Designing a nanobody against a Halobacteriales thioredoxin

How does a protein grip a surface where an aromatic ring, charged side chains and polar backbone groups lie close together? Nonpolar groups favor burial, while polar groups need partners to replace the water they lose. This is the problem posed by the target, a thiol reductase thioredoxin from Halobacteriales. The structures and outcomes described here are computed predictions, plausible but untested by experiment.

Target sequence: MPVTLKDFYADWCGPCKTQDPIIEELEADYPDVDVEKVNVDEKQEVANEYQVRSLPTLIVENDDGIVERFVGVTQRNDLETALSQAGA

Starting nanobody (VHH) sequence: EVQLLESGGGLVQPGGSLRLSCAASGRTSDILPMAWFRQAPGKERELVSEISDDGDTWYADSVKGRFTISRDNSKNTLYLQMNSLKPEDTAVYYCNAVTLEYGEFLKYWGQGTLVTVSS

The predicted pose of the binder on its target:
Amino acid sequence: MPVTLKDFYADWCGPCKTQDPIIEELEADYPDVDVEKVNVDEKQEVANEYQVRSLPTLIVENDDGIVERFVGVTQRNDLETALSQAGA
Amino acid sequence: EVQLLESGGGLVQPGGSLRLSCAASGRTSDILPMAWFRQAPGKERELVSEISDDGDTWYADSVKGRFTISRDNSKNTLYLQMNSLKPEDTAVYYCNAVTLEYGEFLKYWGQGTLVTVSS
Repeated sequence: MPVTLKDFYADWCGPCKTQDPIIEELEADYPDVDVEKVNVDEKQEVANEYQVRSLPTLIVENDDGIVERFVGVTQRNDLETALSQAGA
Repeated sequence: EVQLLESGGGLVQPGGSLRLSCAASGRTSDILPMAWFRQAPGKERELVSEISDDGDTWYADSVKGRFTISRDNSKNTLYLQMNSLKPEDTAVYYCNAVTLEYGEFLKYWGQGTLVTVSS
């Protein structure tokens, strides 16, 4: 089952810069996970669809829908748990 | 609409201090994070520090320990205390505020205040 990690961010978001290296390391270790970085200034319709109200927001999803939503800087182990639950 | 006006820039010797202020007016109740950005000649604008509406702070590594961001919500004013200034801190400093309006993050910018650290 395809698993997606959506990383909602913006260039003006300081905590997003703390999140970035965590996502980069995760992406390198999980090549079968589709990591989608969503700049809310460029893709505001996607941010609205997912009701993003604060940054960073991380969403793990599969074909069945959203598995987990995280608001704020999220550590690798919490993301890995959600990816496993989604079938990664 | 939000309007932002910076003040407090100037010329200072290395090791000196300056305090920047940014007065916000207009629809200030919708402001979420506020931040300071800077742009040195020939360089891209960079985020220096951010403070959330809850008071949580973030600092770029280059200024951590030397700069302190704060905000006074009763005066709708953002501050940046800059200590131990270096020539590398020379830049135009911009105040930034972000609102979330109708599902869109809107950014507001001041006109900037020049800080020059001259050896």

Residues are numbered sequentially along each chain, without an antibody numbering scheme. The site includes target Trp12, Val40, Asp41 and Val52 to Leu55 in loops, and Gly14, Pro15, Lys17, Thr18, Gln44 and Asn48 in helices. The nanobody meets it through its framework and its binding loops, the CDRs. Every substitution is in the binder and is compared with the reference, the best design so far.

Trial 1. Q: Is Leu100Arg + Gly103Arg predicted to help or hurt? A: It hurts. In the reference, these CDR3 residues lie against target Arg53 and just within reach of target Asn48, respectively. The variant has no reliable modelled pose. Added positive charge near the target's arginine may be repulsive, or the bulk may not fit, but neither substitution can be blamed alone.

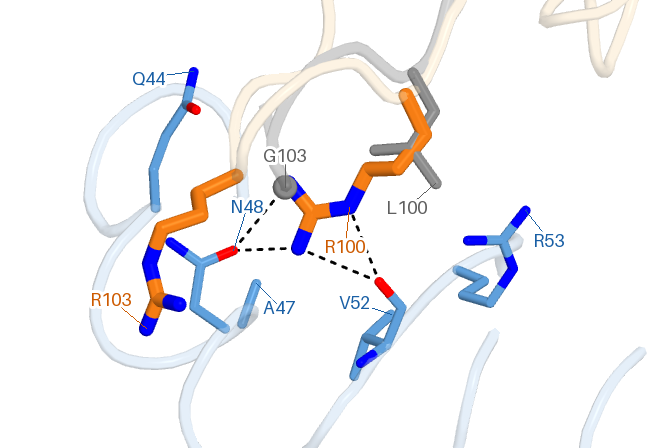
Leu100Arg + Gly103Arg near target Gln44, Asn48 and Arg53, with old side chains gray, new ones orange and target residues blue. Throughout, dashed lines are the polar contacts of just the one model drawn; some don't hold up in repeat predictions, and the text doesn't count them.

Trial 2. Q: Is predicted binding stronger or weaker with Val98Thr? A: Much weaker. Val98 in CDR3 rests against target Trp12, and with threonine the complex cannot be modelled confidently. The two side chains have nearly the same shape, so the likely problem is a polar hydroxyl where a methyl group meets the ring.

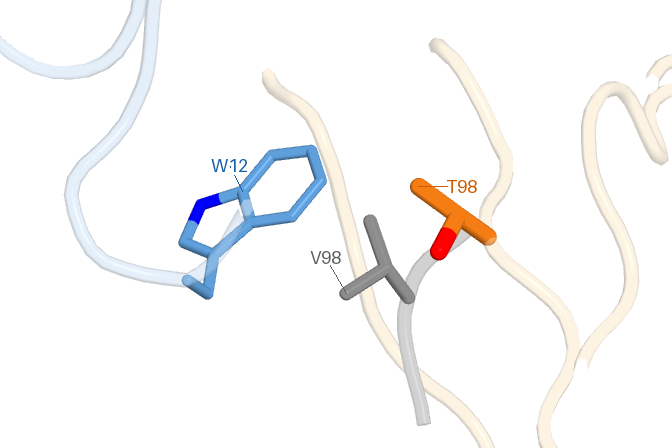
Val98Thr beside target Trp12.

Trial 3. Q: Leu100Tyr + Lys107Ala would impair recognition of the target. True? A: True, as predicted. Tyr100 keeps leucine's contact with target Arg53, but Ala107, also in CDR3, gives up lysine's packing on target Trp12 and its salt bridge to target Asp41. Elsewhere, the binder's Gly103 backbone gains a hydrogen bond to target Asn48, and its Phe105 reaches target Val52. Losing the lysine plausibly outweighs these gains, though the substitutions are not separated.

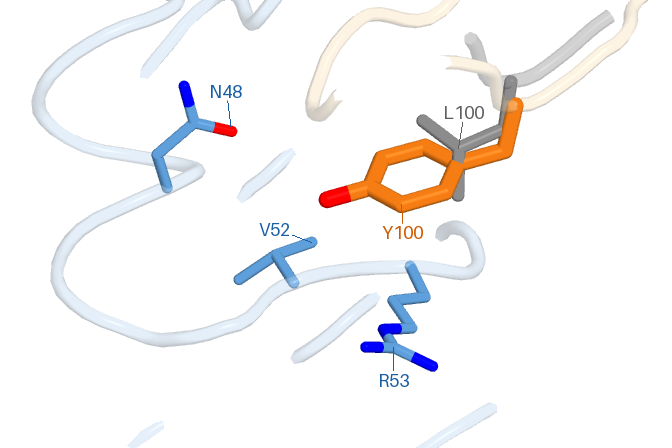
Leu100Tyr near target Asn48, Val52 and Arg53.

Trial 4. Q: Should Trp58Phe + Lys107Thr be expected to help or hurt? A: Hurt. Trp58 in CDR2 covers target Gly14, Pro15 and Lys17 and hydrogen-bonds to the Gly14 backbone and Thr18. Phenylalanine, smaller and without a polar group, keeps only the packing on Gly14 and Lys17. Thr107 still touches target Trp12 but loses the salt bridge to Asp41. Either loss could explain the decline.

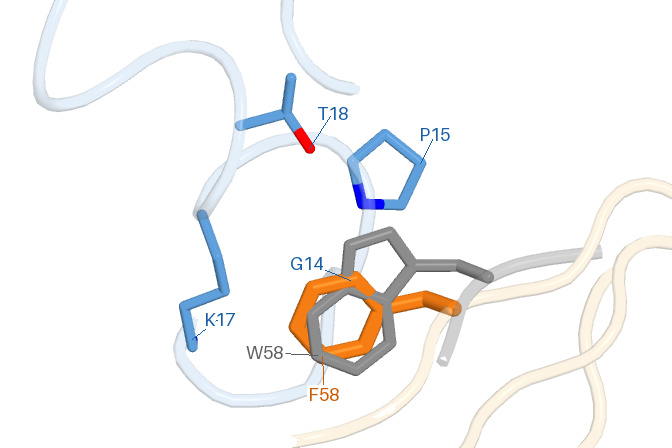
Trp58Phe beside target Gly14, Pro15, Lys17 and Thr18.

Trial 5. Q: Which word fits the modelled binding of Glu50Val, stronger or weaker? A: Weaker. Glu50 in CDR2 hydrogen-bonds to the backbone of target Gly14, whereas valine only grazes target Trp12 and Gly14. The binder's Trp58 also loses its bond to Gly14, although its Phe105 backbone gains one to target Gln44. Valine seems too short to replace the polar contact with useful packing.

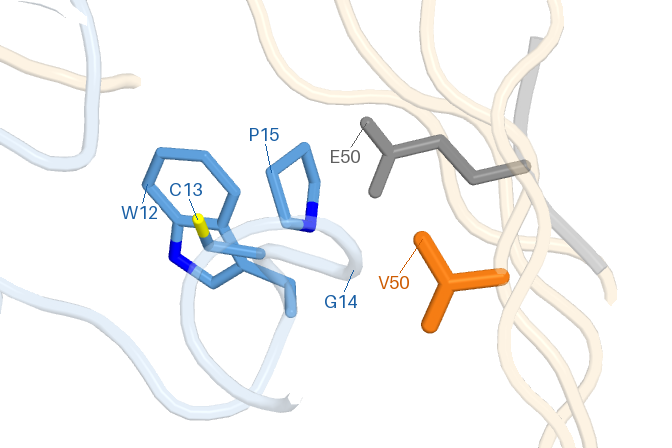
Glu50Val near target Trp12, Cys13, Gly14 and Pro15.

Trial 6. Q: Is it true that Phe105Tyr would impair recognition? A: No, predicted recognition improves. This CDR3 ring still sits against target Trp12, Val40 and Arg53, and now also hydrogen-bonds to the backbone of target Val52 and Arg53. The added hydroxyl probably satisfies polar groups in that loop without sacrificing packing. The variant becomes the reference.

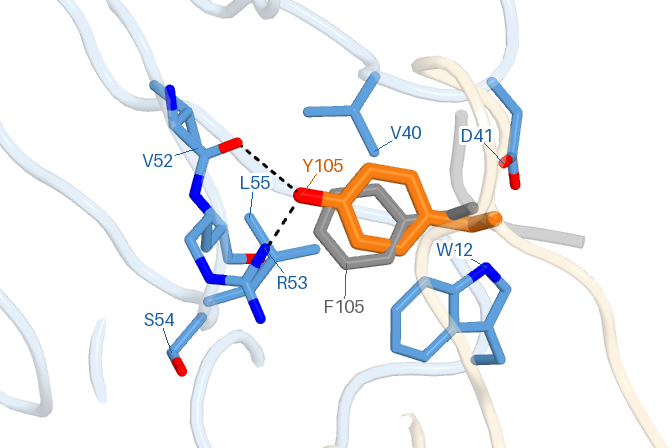
Phe105Tyr among target Trp12, Val40, Val52 and Arg53.

Trial 7. Q: Does Val98Ala help or hurt in the prediction? A: It hurts badly. Alanine lacks the branches that valine presses against target Trp12, and no dependable pose emerges. Together with the threonine result, this suggests that the position needs both nonpolar character and enough volume.

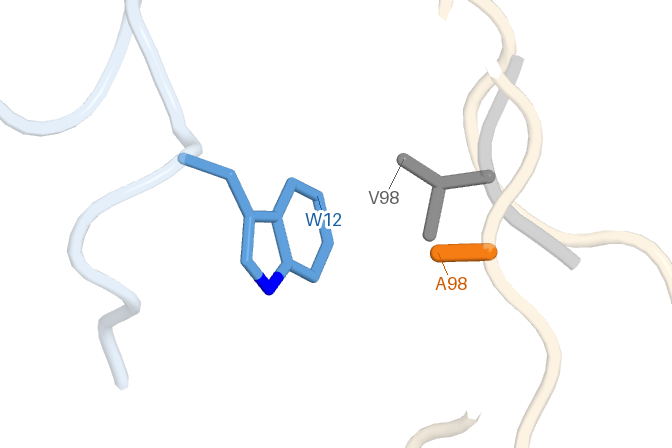
Val98Ala beside target Trp12.

Trial 8. Q: Is Lys107Ile expected to bind more strongly or more weakly? A: Far more weakly. In this reference, Lys107 lies along target Trp12, while the isoleucine variant cannot be placed with confidence. Hydrophobicity alone is evidently insufficient. A branched side chain may fit poorly, and it offers no charge to nearby target Asp41.

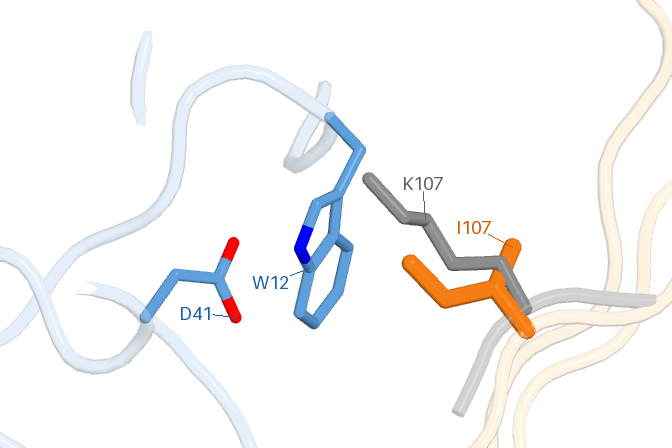
Lys107Ile near target Trp12 and Asp41, with the variant laid onto the earlier design's pose.

Trial 9. Q: Pro33Thr would impair recognition. True or false? A: False, the prediction improves. Both proline and threonine at this CDR1 position only brush target Trp12, so the contacts do not explain the gain. Removing proline's backbone constraint might let the loop settle better. The substitution is carried into the reference.

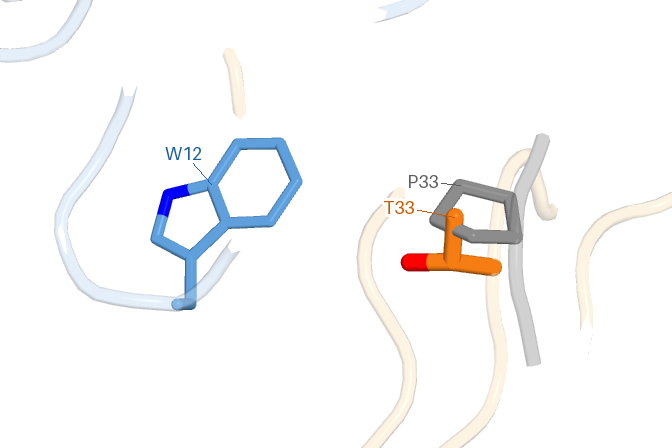
Pro33Thr near target Trp12.

Trial 10. Q: Is the predicted effect of Lys107Gln helpful or harmful? A: Very harmful. Glutamine keeps the packing on target Trp12, but the salt bridge that this reference makes to target Asp41 becomes a neutral hydrogen bond. The binder's Tyr105 also loses its packing and hydrogen bond with target Arg53, while its backbone gains a bond to target Gln44. Lysine's charge and reach may help hold the whole CDR3 in place.

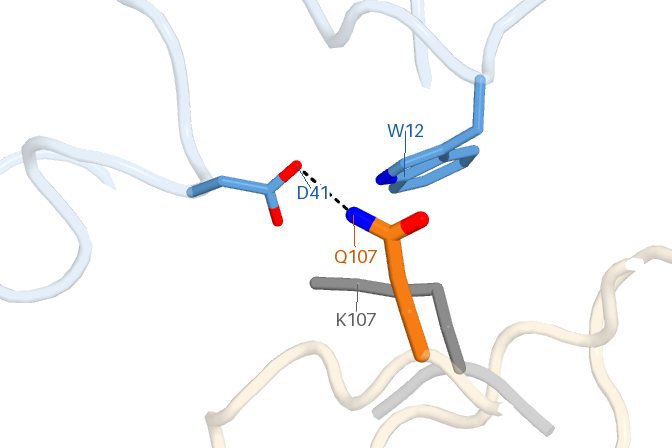
Lys107Gln beside target Trp12 and Asp41.

Trial 11. Q: Does Tyr105Phe give stronger or weaker computed binding? A: Weaker. The ring stays against target Trp12, Val40 and Arg53, but the hydrogen bonds to the Val52 and Arg53 backbone disappear. So does the bond from the binder's Gly103 backbone to target Asn48. This reversal of trial 6 supports the value of the hydroxyl.

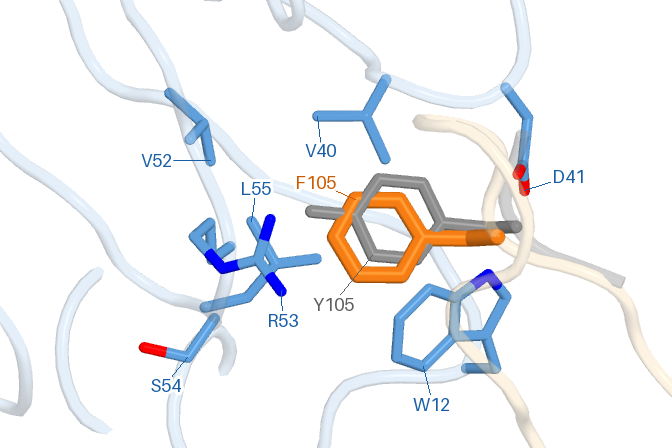
Tyr105Phe among target Trp12, Val40, Val52 and Arg53.

Trial 12. Q: Would Leu32Thr impair recognition? A: Yes, severely, according to the prediction. Leu32 in CDR1 makes only glancing contact with target Arg53. Thr32 packs against it and forms a backbone hydrogen bond to target Ser54, but the pose shifts. The binder's Ile31 backbone now bonds to target Arg53, and its Leu47 and Glu50 meet target Pro15. Meanwhile its Glu50 and Trp58 lose their hold on target Gly14. The new contacts apparently cannot repay that loss.

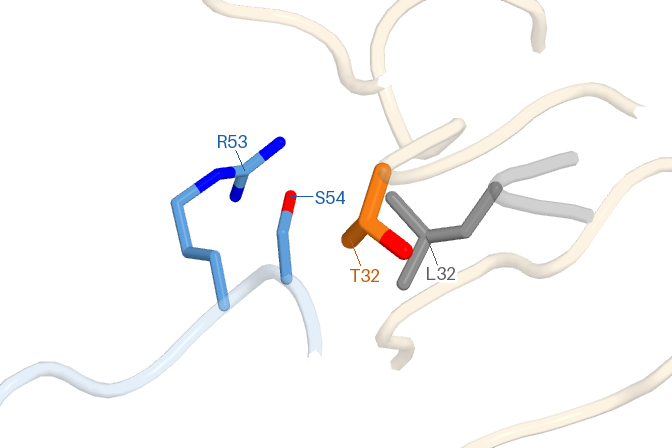
Leu32Thr beside target Arg53 and Ser54.

Trial 13. Q: Is Glu50Phe + Gly103Asn predicted to help or hurt? A: Neither. Phe50 trades the hydrogen bond to target Gly14 for packing on target Cys13, Gly14 and Pro15. Asn103 retains the backbone bond to target Asn48 and adds packing there. A large ring may compensate at position 50 where valine cannot, though the two substitutions could also offset each other. The reference is unchanged.

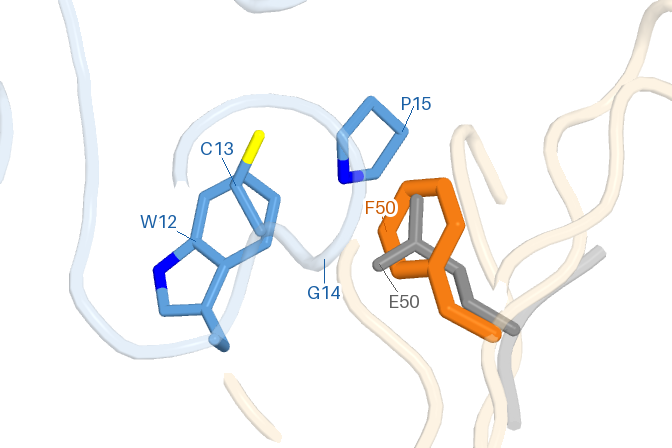
Glu50Phe near target Trp12, Cys13, Gly14 and Pro15.

Trial 14. Q: Stronger or weaker: what is the prediction for Tyr105Asp binding? A: Much weaker. Tyrosine packs on target Trp12, Val40 and Arg53 and bonds to the loop backbone, whereas aspartate leaves no trustworthy pose. It removes the ring and probably puts a short, charged group in largely nonpolar surroundings.

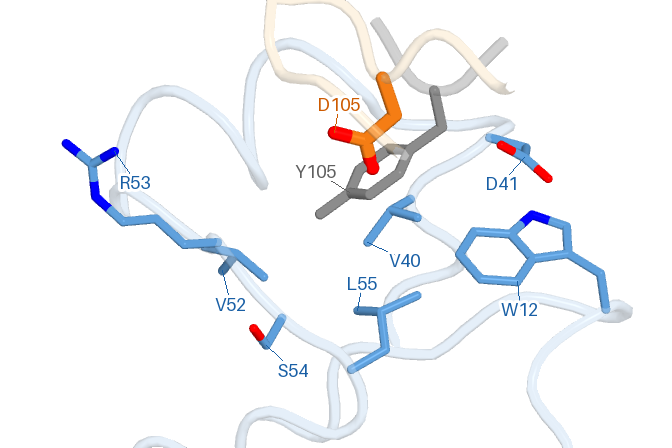
Tyr105Asp among target Trp12, Val40, Val52 and Arg53.

Trial 15. Q: Thr33Met + Trp58Val would impair recognition. True? A: True, and the predicted loss is large. Met33 makes fuller contact with target Trp12, and the binder's Asp53 gains a hydrogen bond to target Ser54. However, Val58 keeps only the packing on target Gly14 and Pro15, losing Lys17 and the bonds to Gly14 and Thr18. Removing tryptophan is a plausible cause, but methionine may contribute.

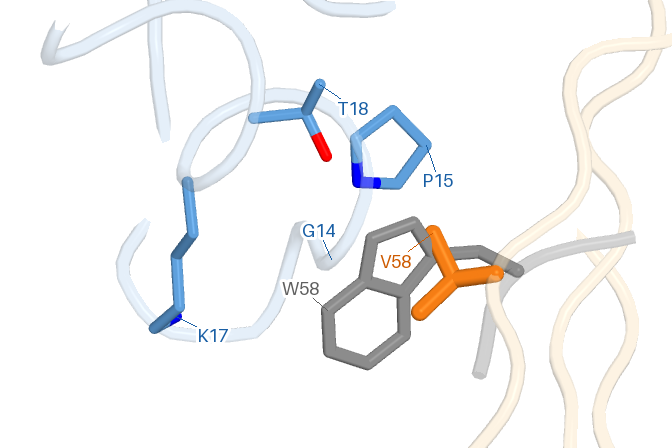
Trp58Val beside target Gly14, Pro15, Lys17 and Thr18.

Trial 16. Q: Would Gly103Thr + Tyr105Phe help or hurt the modelled binding? A: It would hurt. Thr103 packs on target Asn48 in place of glycine's backbone hydrogen bond. Phe105 extends its packing to target Ser54 but loses the bonds to the Val52 and Arg53 backbone. Tyr105Phe is already unfavorable alone, so threonine's own effect is unclear.

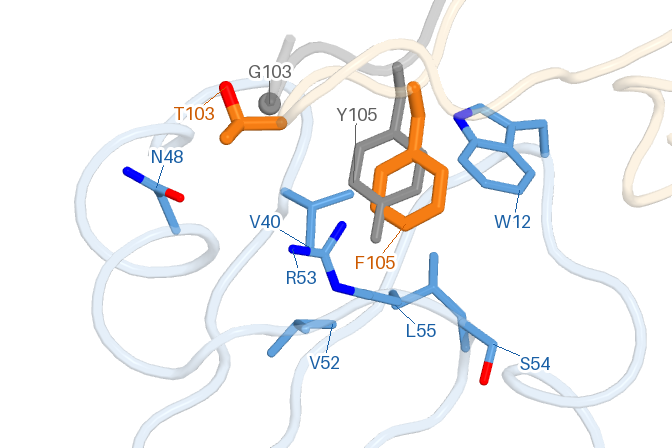
Gly103Thr + Tyr105Phe near target Trp12, Val40, Asn48, Val52 and Arg53.

Trial 17. Q: Is expected binding stronger or weaker with Glu104Lys? A: About equal. Either side chain at this CDR3 position leans on target Gln44. That partner is neutral, which may be why reversing the charge matters so little. The reference keeps glutamate.

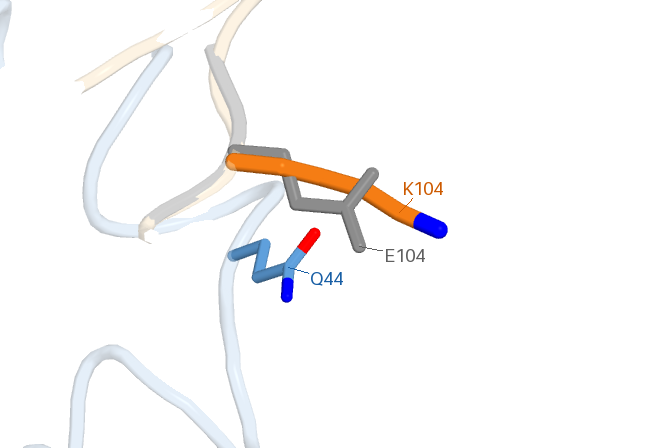
Glu104Lys beside target Gln44.

Trial 18. Q: Is it true that Leu100Phe + Tyr102Ser would impair recognition? A: No, recognition is predicted to improve. Phe100 lies against target Arg53, as leucine does, and CDR3 position 102 has no persistent target contact before or after. The binder's Asp53 gains a salt bridge to target Arg53, while its Glu104 leaves target Gln44. An aromatic face can suit arginine's flat, charged end, but neither substitution can take sole credit. Both are carried forward.

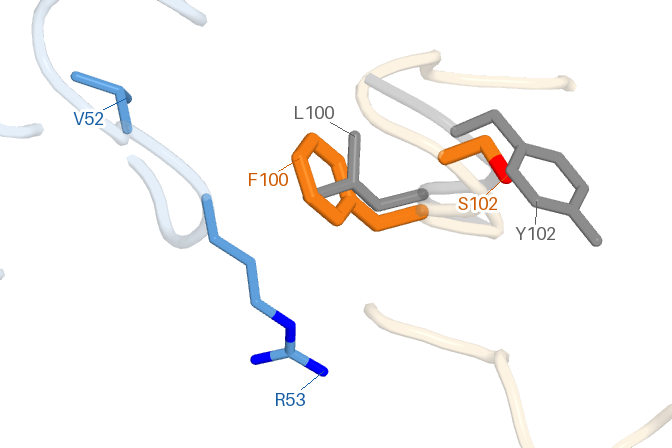
Leu100Phe + Tyr102Ser near target Val52 and Arg53.

The best design overall carries Pro33Thr + Leu100Phe + Tyr102Ser + Phe105Tyr. It is predicted to bind far better than the starting nanobody, with a confidently modelled interface.

Final sequence: EVQLLESGGGLVQPGGSLRLSCAASGRTSDILTMAWFRQAPGKERELVSEISDDGDTWYADSVKGRFTISRDNSKNTLYLQMNSLKPEDTAVYYCNAVTFESGEYLKYWGQGTLVTVSS

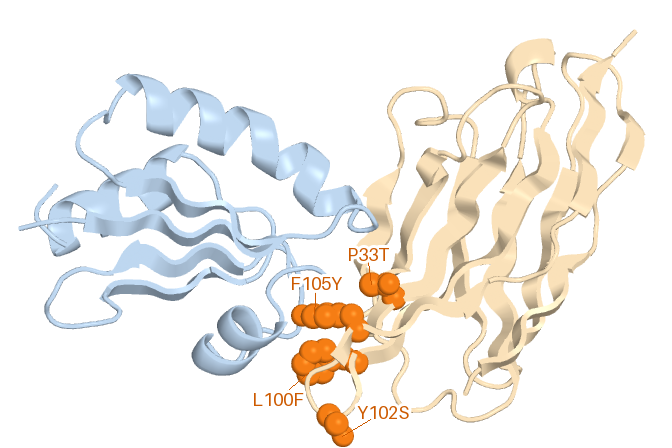
The whole final complex, with the target pale blue, the binder pale orange and side chains that differ from the start as orange spheres.

What does this target want from a binder? The predictions favor enclosing target Trp12 with the binder's Phe37, Val98, Tyr105 and Lys107. Position 98 suits valine's nonpolar bulk. Position 105 suits a ring whose hydroxyl reaches the backbone of target Val52 and Arg53. Position 107 suits a long, positive side chain that also pairs with target Asp41.

At the target helix beginning with Gly14, the predictions favor binder Trp58 for both packing and hydrogen bonding, although it is only replaced alongside other substitutions. Binder Glu50 bonds to the same backbone, and a large ring may be an alternative there. Around target Arg53, the favored arrangement has binder Leu32, Phe100 and Asp53. Threonine is preferred to proline at binder position 33, and position 104 accepts either charge.

The predictions argue against a smaller or polar residue at binder position 98, losing the ring or hydroxyl at 105, a neutral residue at 107, valine at 50, threonine at 32, and arginines together at 100 and 103. They also disfavor gaining contacts at the expense of the hold on target Gly14, unless substantial packing takes its place.